# Minibinder mutations against a cupin domain protein

The target is a cupin domain protein from Chloroflexota.

Target sequence: MEKKKYVFETEGKIIRYRYPTHINDLTIPREETASSEVFMVLLDEKEAPPFHKHDDAEQIFYMIQGVGKLEIKEDGSSESEFFEIIPGQVIRIPPHTWHRVTALNKEGVRYLCVDCFPNGFNPEEPTWDSHVKNLCDQLGWDFNIIREDRR

Starting binder sequence: MEEEEELSEETIEMIEEIVITLFYKALKELEDEDIDSEEELEEKAYKIIKKYAKKYFKKGKDVFEELYEDLEDEFEEMVEEMMEKKRRRR

All structures and outcomes here are computed predictions rather than measurements, and real binding may differ.

## 1. Glu17Arg + Phe57Tyr

With Glu17Arg + Phe57Tyr, predicted binding is weaker, and the starting design remains the running best. Glu17, in the binder's first helix, forms a salt bridge with target Arg100 and a hydrogen bond to the backbone of target Phe51. Arginine gives up both and puts two positive charges close together, a likely cause of the decline. In a binder loop, Tyr57 keeps phenylalanine's contact with target Trp141 and also reaches target Leu139 and Gly140.

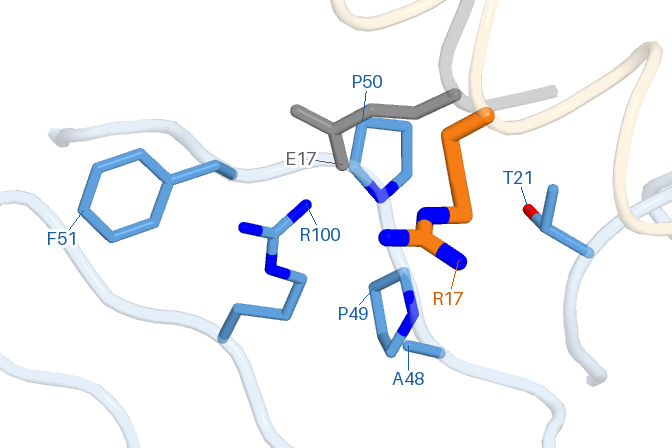
Glu17Arg, with the old side chain in gray, the new one in orange, and target residues including Pro50, Phe51 and Arg100 in blue. In every panel, a dashed line is a polar contact in that particular model; the discussion ignores those that don't recur across predictions.

## 2. Ile18Val + Tyr24Phe

Computed binding goes up with Ile18Val + Tyr24Phe, and this mutant becomes the running best. In the first helix, the smaller Val18 stays against target Pro20, Thr21 and Trp141 but no longer reaches Pro50. Binder Phe24 still rests on target Lys46, without tyrosine's hydrogen bond to target Glu45. These contacts do not explain the gain, and neither mutation can be credited alone.

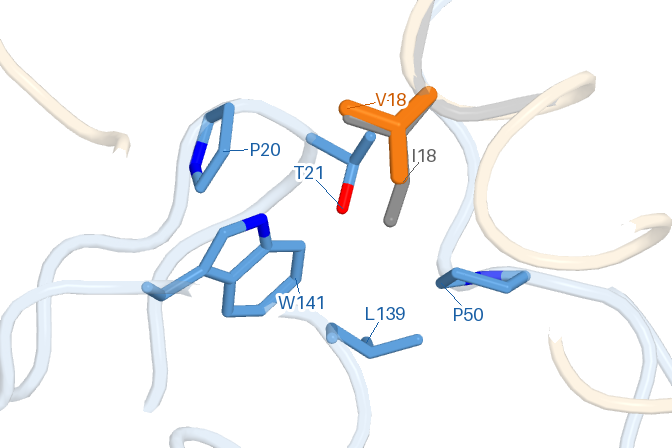
Ile18Val among target Pro20, Thr21, Pro50, Leu139 and Trp141.

## 3. Lys25Asp + Lys55Ile

Lys25Asp + Lys55Ile makes predicted binding much weaker and is discarded. Lys25, in the binder's first helix, pairs with target Glu47, so aspartate probably turns attraction into repulsion. In the second helix, binder Lys55 lies against target Ile145, which isoleucine only grazes. Either change could contribute.

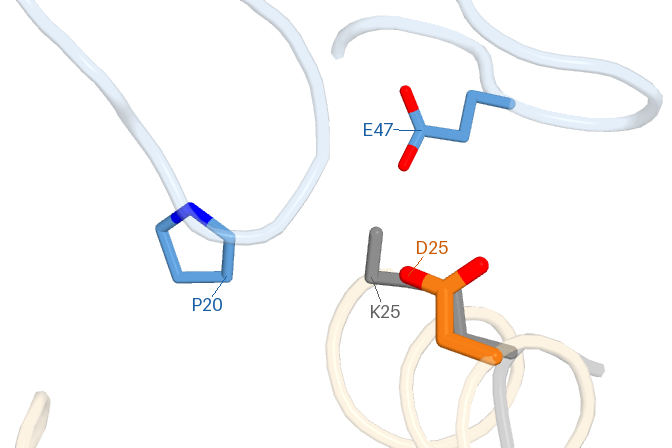
Lys25Asp beside target Pro20 and Glu47.

## 4. Leu7Phe + Lys25Tyr

For Leu7Phe + Lys25Tyr, computed binding goes down sharply, and the running best stands. Binder Leu7 sits in a loop with no consistent target contact, while tyrosine at binder position 25 cannot supply the charge that pairs with target Glu47. That loss is a plausible cause, but the mutant cannot be placed reliably on the target, so its contacts are unknown.

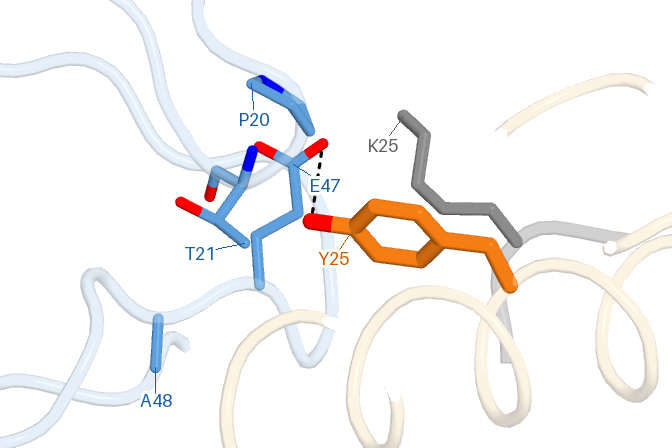
Lys25Tyr with target Pro20, Thr21, Glu47 and Ala48.

## 5. Glu17Asp

Glu17Asp leaves predicted binding about the same and is not kept. The shorter acid retains the salt bridge to target Arg100 and the hydrogen bond to the backbone of target Phe51. This suggests that the carboxylate matters more here than the exact length of the side chain.

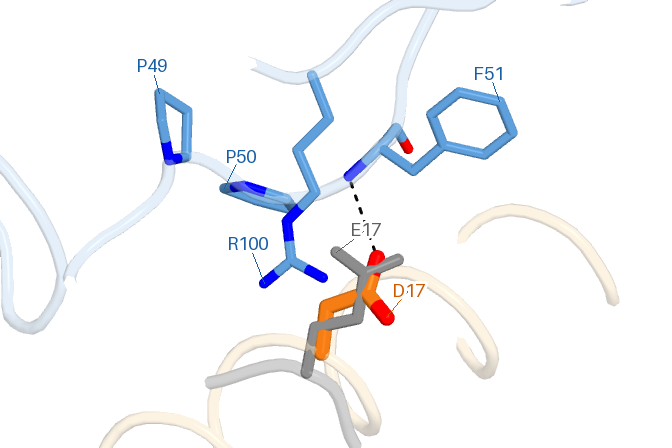
Glu17Asp near target Pro49, Pro50, Phe51 and Arg100.

## 6. Gly60Tyr

Predicted binding is much stronger with Gly60Tyr, which joins the running best. Glycine at this binder loop position makes no lasting target contact, whereas tyrosine lies against target Leu139 and Gly140. Neighboring binder Lys59 gains a backbone-to-backbone hydrogen bond with target Gly140, and binder Leu22 now meets target Pro20. The added packing and backbone pairing seem to outweigh the losses, which include the salt bridge from binder Lys58 to target Asp137.

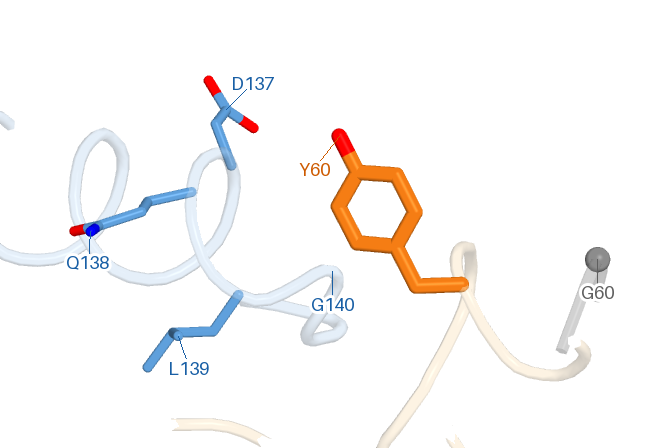
Gly60Tyr beside target Asp137, Gln138, Leu139 and Gly140, with the old binder superimposed on the new pose.

## 7. Glu17Ala + Val18Asp

Glu17Ala + Val18Asp sends computed binding down steeply, so neither mutation is retained. Alanine removes the binder's salt bridge to target Arg100 and its hydrogen bond to target Phe51. Binder Asp18 gains a hydrogen bond to target Trp141, but brings a charge into the largely nonpolar patch around target Pro20, Thr21 and Trp141. Stripping water from a carboxylate is costly, so both mutations may hurt.

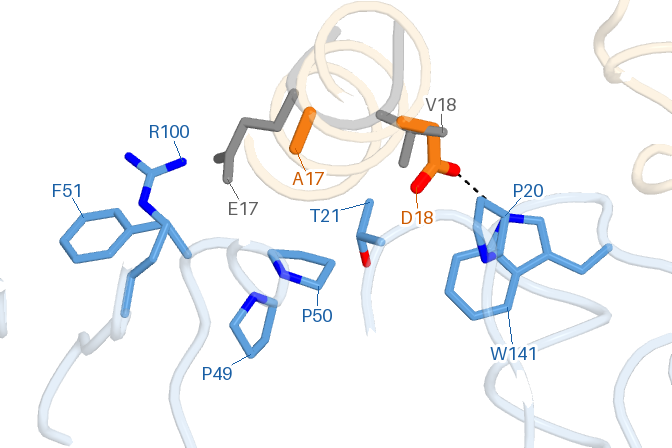
Val18Asp and Glu17Ala with target residues including Pro20, Thr21, Phe51, Arg100 and Trp141.

## 8. Ile15Glu + Lys59Gln

The Ile15Glu + Lys59Gln mutant has far weaker predicted binding and is set aside. In the running best, Ile15 of the first helix only brushes target Leu139, and loop residue Lys59 pairs its backbone with target Gly140. The mutant's position on the target is uncertain. A new charge beside a nonpolar leucine might be unfavorable, but the contacts cannot settle the cause.

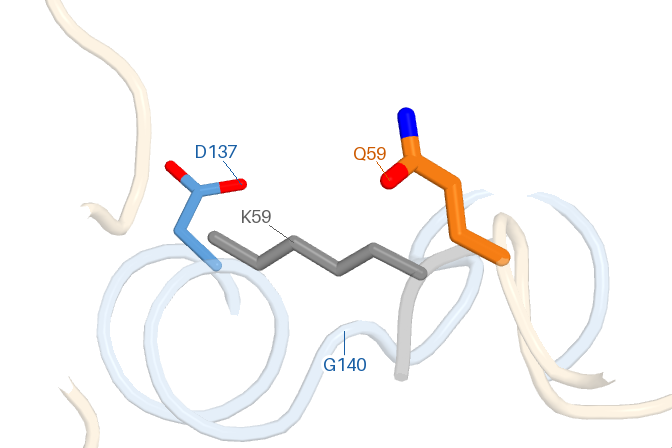
Lys59Gln next to target Asp137 and Gly140.

## 9. Glu31Met + Tyr56Ile

Computed binding goes down a long way with Glu31Met + Tyr56Ile, leaving the running best as it is. Binder Glu31, in the first helix, has only a glancing contact with target Lys106. Binder Tyr56, in the second, nestles among target Tyr19, Pro20, Ile145 and Ile146 and pairs its backbone with target Asp142. Isoleucine may fill this hydrophobic site less well than a broad ring, though the mutant has no dependable pose to confirm it.

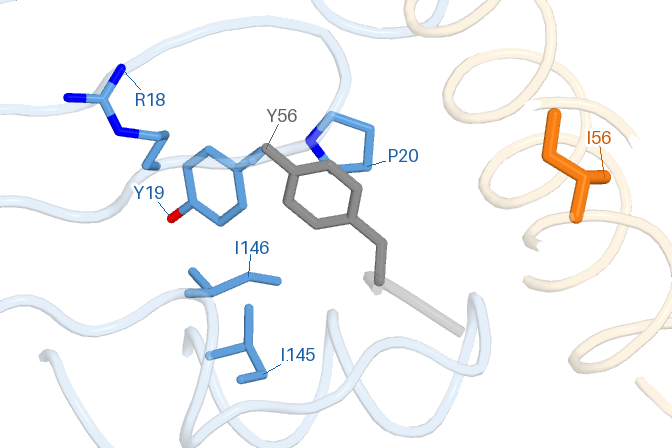
Tyr56Ile among target Arg18, Tyr19, Pro20, Ile145 and Ile146, with the mutant superimposed on the earlier design's pose.

## 10. Met14Gln + Tyr56Phe

With Met14Gln + Tyr56Phe, predicted binding is essentially unchanged, and the pair is not adopted. Binder Phe56 preserves tyrosine's contacts, suggesting that the hydroxyl is dispensable. In the first helix, binder Gln14 keeps methionine's contacts with target Pro50 and Leu139, loses target His52, and hydrogen-bonds to target Gln138 and the Phe51 backbone. Binder Thr11 meanwhile lets go of target Gln138.

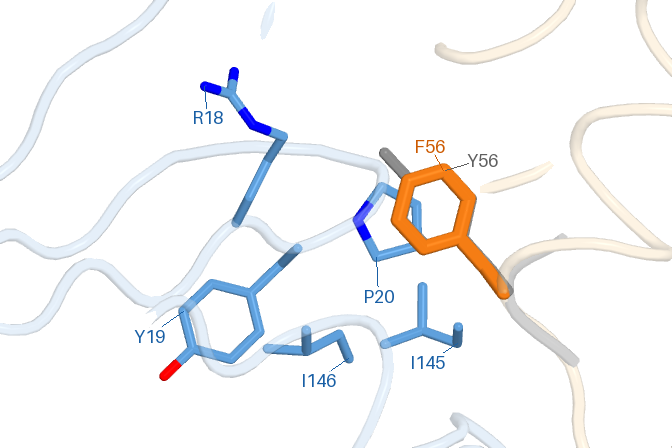
Tyr56Phe with target Arg18, Tyr19, Pro20, Ile145 and Ile146.

## 11. Met14Gln

Met14Gln alone holds computed binding roughly level, so the running best keeps methionine. Glutamine again hydrogen-bonds to target Phe51 and Gln138, while its contact with target His52 and the bond from binder Thr11 to target Gln138 disappear. The gains and losses appear to cancel. Comparison with mutant 10 implies that Tyr56Phe is also close to neutral.

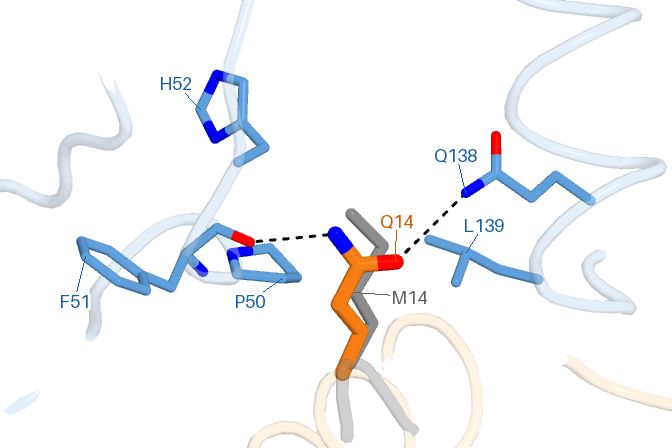
Met14Gln near target Pro50, Phe51, His52, Gln138 and Leu139.

## 12. Phe57Met + Tyr60Leu

Predicted binding is far weaker for Phe57Met + Tyr60Leu, and both rings stay in the running best. Binder Met57 only skims target Trp141, where phenylalanine sits snugly. Binder Leu60 still meets target Leu139 and Gly140, but with a smaller side chain. The loop probably benefits from broad aromatic surfaces, although the two effects cannot be separated.

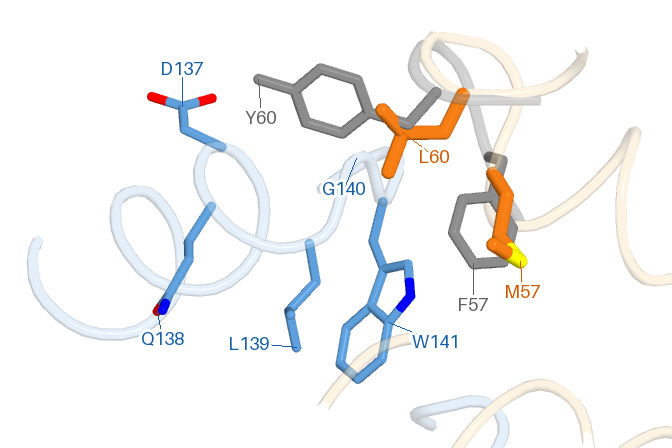
Tyr60Leu and Phe57Met along the target stretch from Asp137 to Trp141.

## 13. Met14Gln + Thr21Val

With Met14Gln + Thr21Val, computed binding goes up, and both mutations enter the running best. Binder Gln14 again bonds to the backbone of target Phe51. Val21, in the binder's first helix, touches target Thr21 and Glu47 just as threonine does, and binder Lys25 gains a hydrogen bond to the backbone of target Pro20. Since Met14Gln alone is neutral, Thr21Val appears to make the difference, at least alongside glutamine. Replacing a hydroxyl with a methyl may make this position easier to bury.

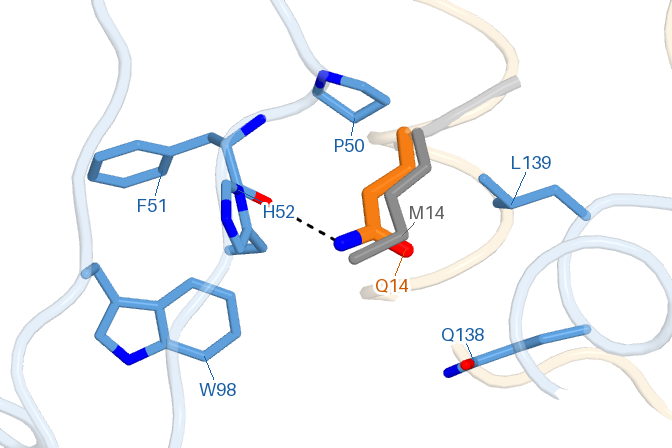
Met14Gln with target Pro50, Phe51, His52, Trp98, Gln138 and Leu139.

## 14. Phe24Met + Phe57Val

Phe24Met + Phe57Val gives weaker predicted binding and is dropped. In the running best, Phe24 spans target Glu45 and Lys46, whereas methionine reaches only the lysine. Binder Val57 loses target Trp141 and hardly reaches target Gly140. Reduced packing at either site could account for the result.

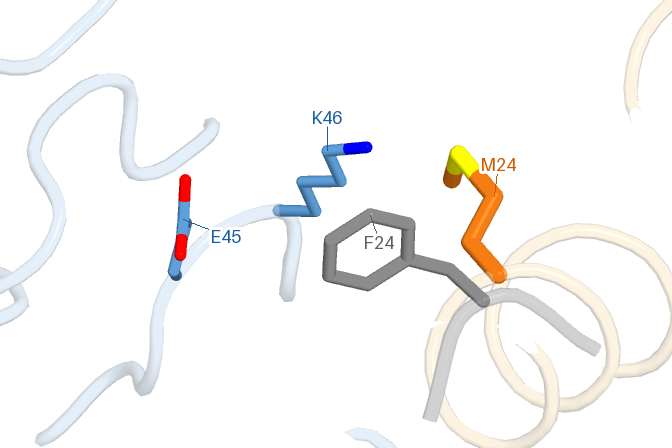
Phe24Met beside target Glu45 and Lys46.

## 15. Lys55Tyr

Computed binding stays about level with Lys55Tyr, which is not carried forward. Tyrosine leans on target Ile145 as lysine does, while neighboring binder Tyr56 loses its own contact with that residue. The new ring may simply redistribute the packing.

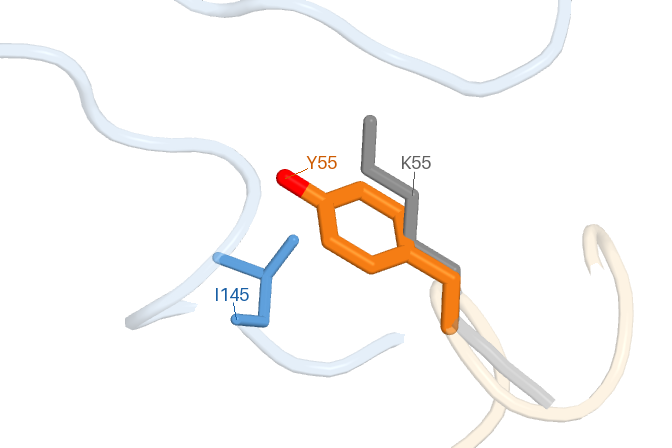
Lys55Tyr next to target Ile145.

## The best design and what the predictions favor

The best design overall is mutant 13, which carries Met14Gln + Ile18Val + Thr21Val + Tyr24Phe + Gly60Tyr. Its predicted binding is much stronger than the starting design's, and its interface is modelled with confidence.

Final binder sequence: MEEEEELSEETIEQIEEVVIVLFFKALKELEDEDIDSEEELEEKAYKIIKKYAKKYFKKYKDVFEELYEDLEDEFEEMVEEMMEKKRRRR

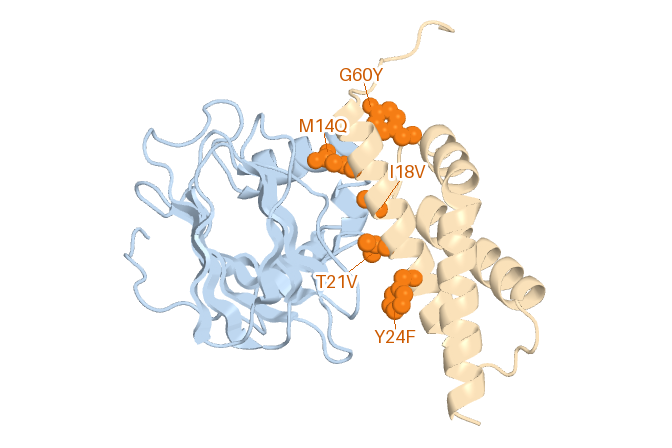
The whole final complex, with the target in pale blue, the binder in pale orange, and side chains that differ from the start as orange spheres.

Along the binder's first helix, the predictions favor nonpolar packing flanked by complementary charges. Valines at binder positions 18 and 21 suit the surface around target Thr21, and binder Phe24 covers target Glu45 and Lys46. Binder position 17 takes either acid, facing target Arg100 and the Phe51 backbone, while binder Lys25 and Lys28 pair with target Glu47 and Glu45. Binder position 14 accepts methionine or glutamine.

In the second helix and the following loop, the predictions favor aromatic rings: tyrosine or phenylalanine at binder position 56 between target Pro20 and Ile145, phenylalanine at 57 against target Trp141, and tyrosine at 60 over target Leu139 and Gly140, the clearest single gain. This segment also pairs its backbone with target Gly140 and Asp142. Binder position 55 tolerates lysine or tyrosine.

The predictions argue against removing or reversing the charges at binder positions 17 and 25, placing acids at 15 or 18, and replacing the rings at 24, 56, 57 or 60 with nonaromatic side chains. Each of these cautions comes from paired mutations, so the share of any one position remains an inference.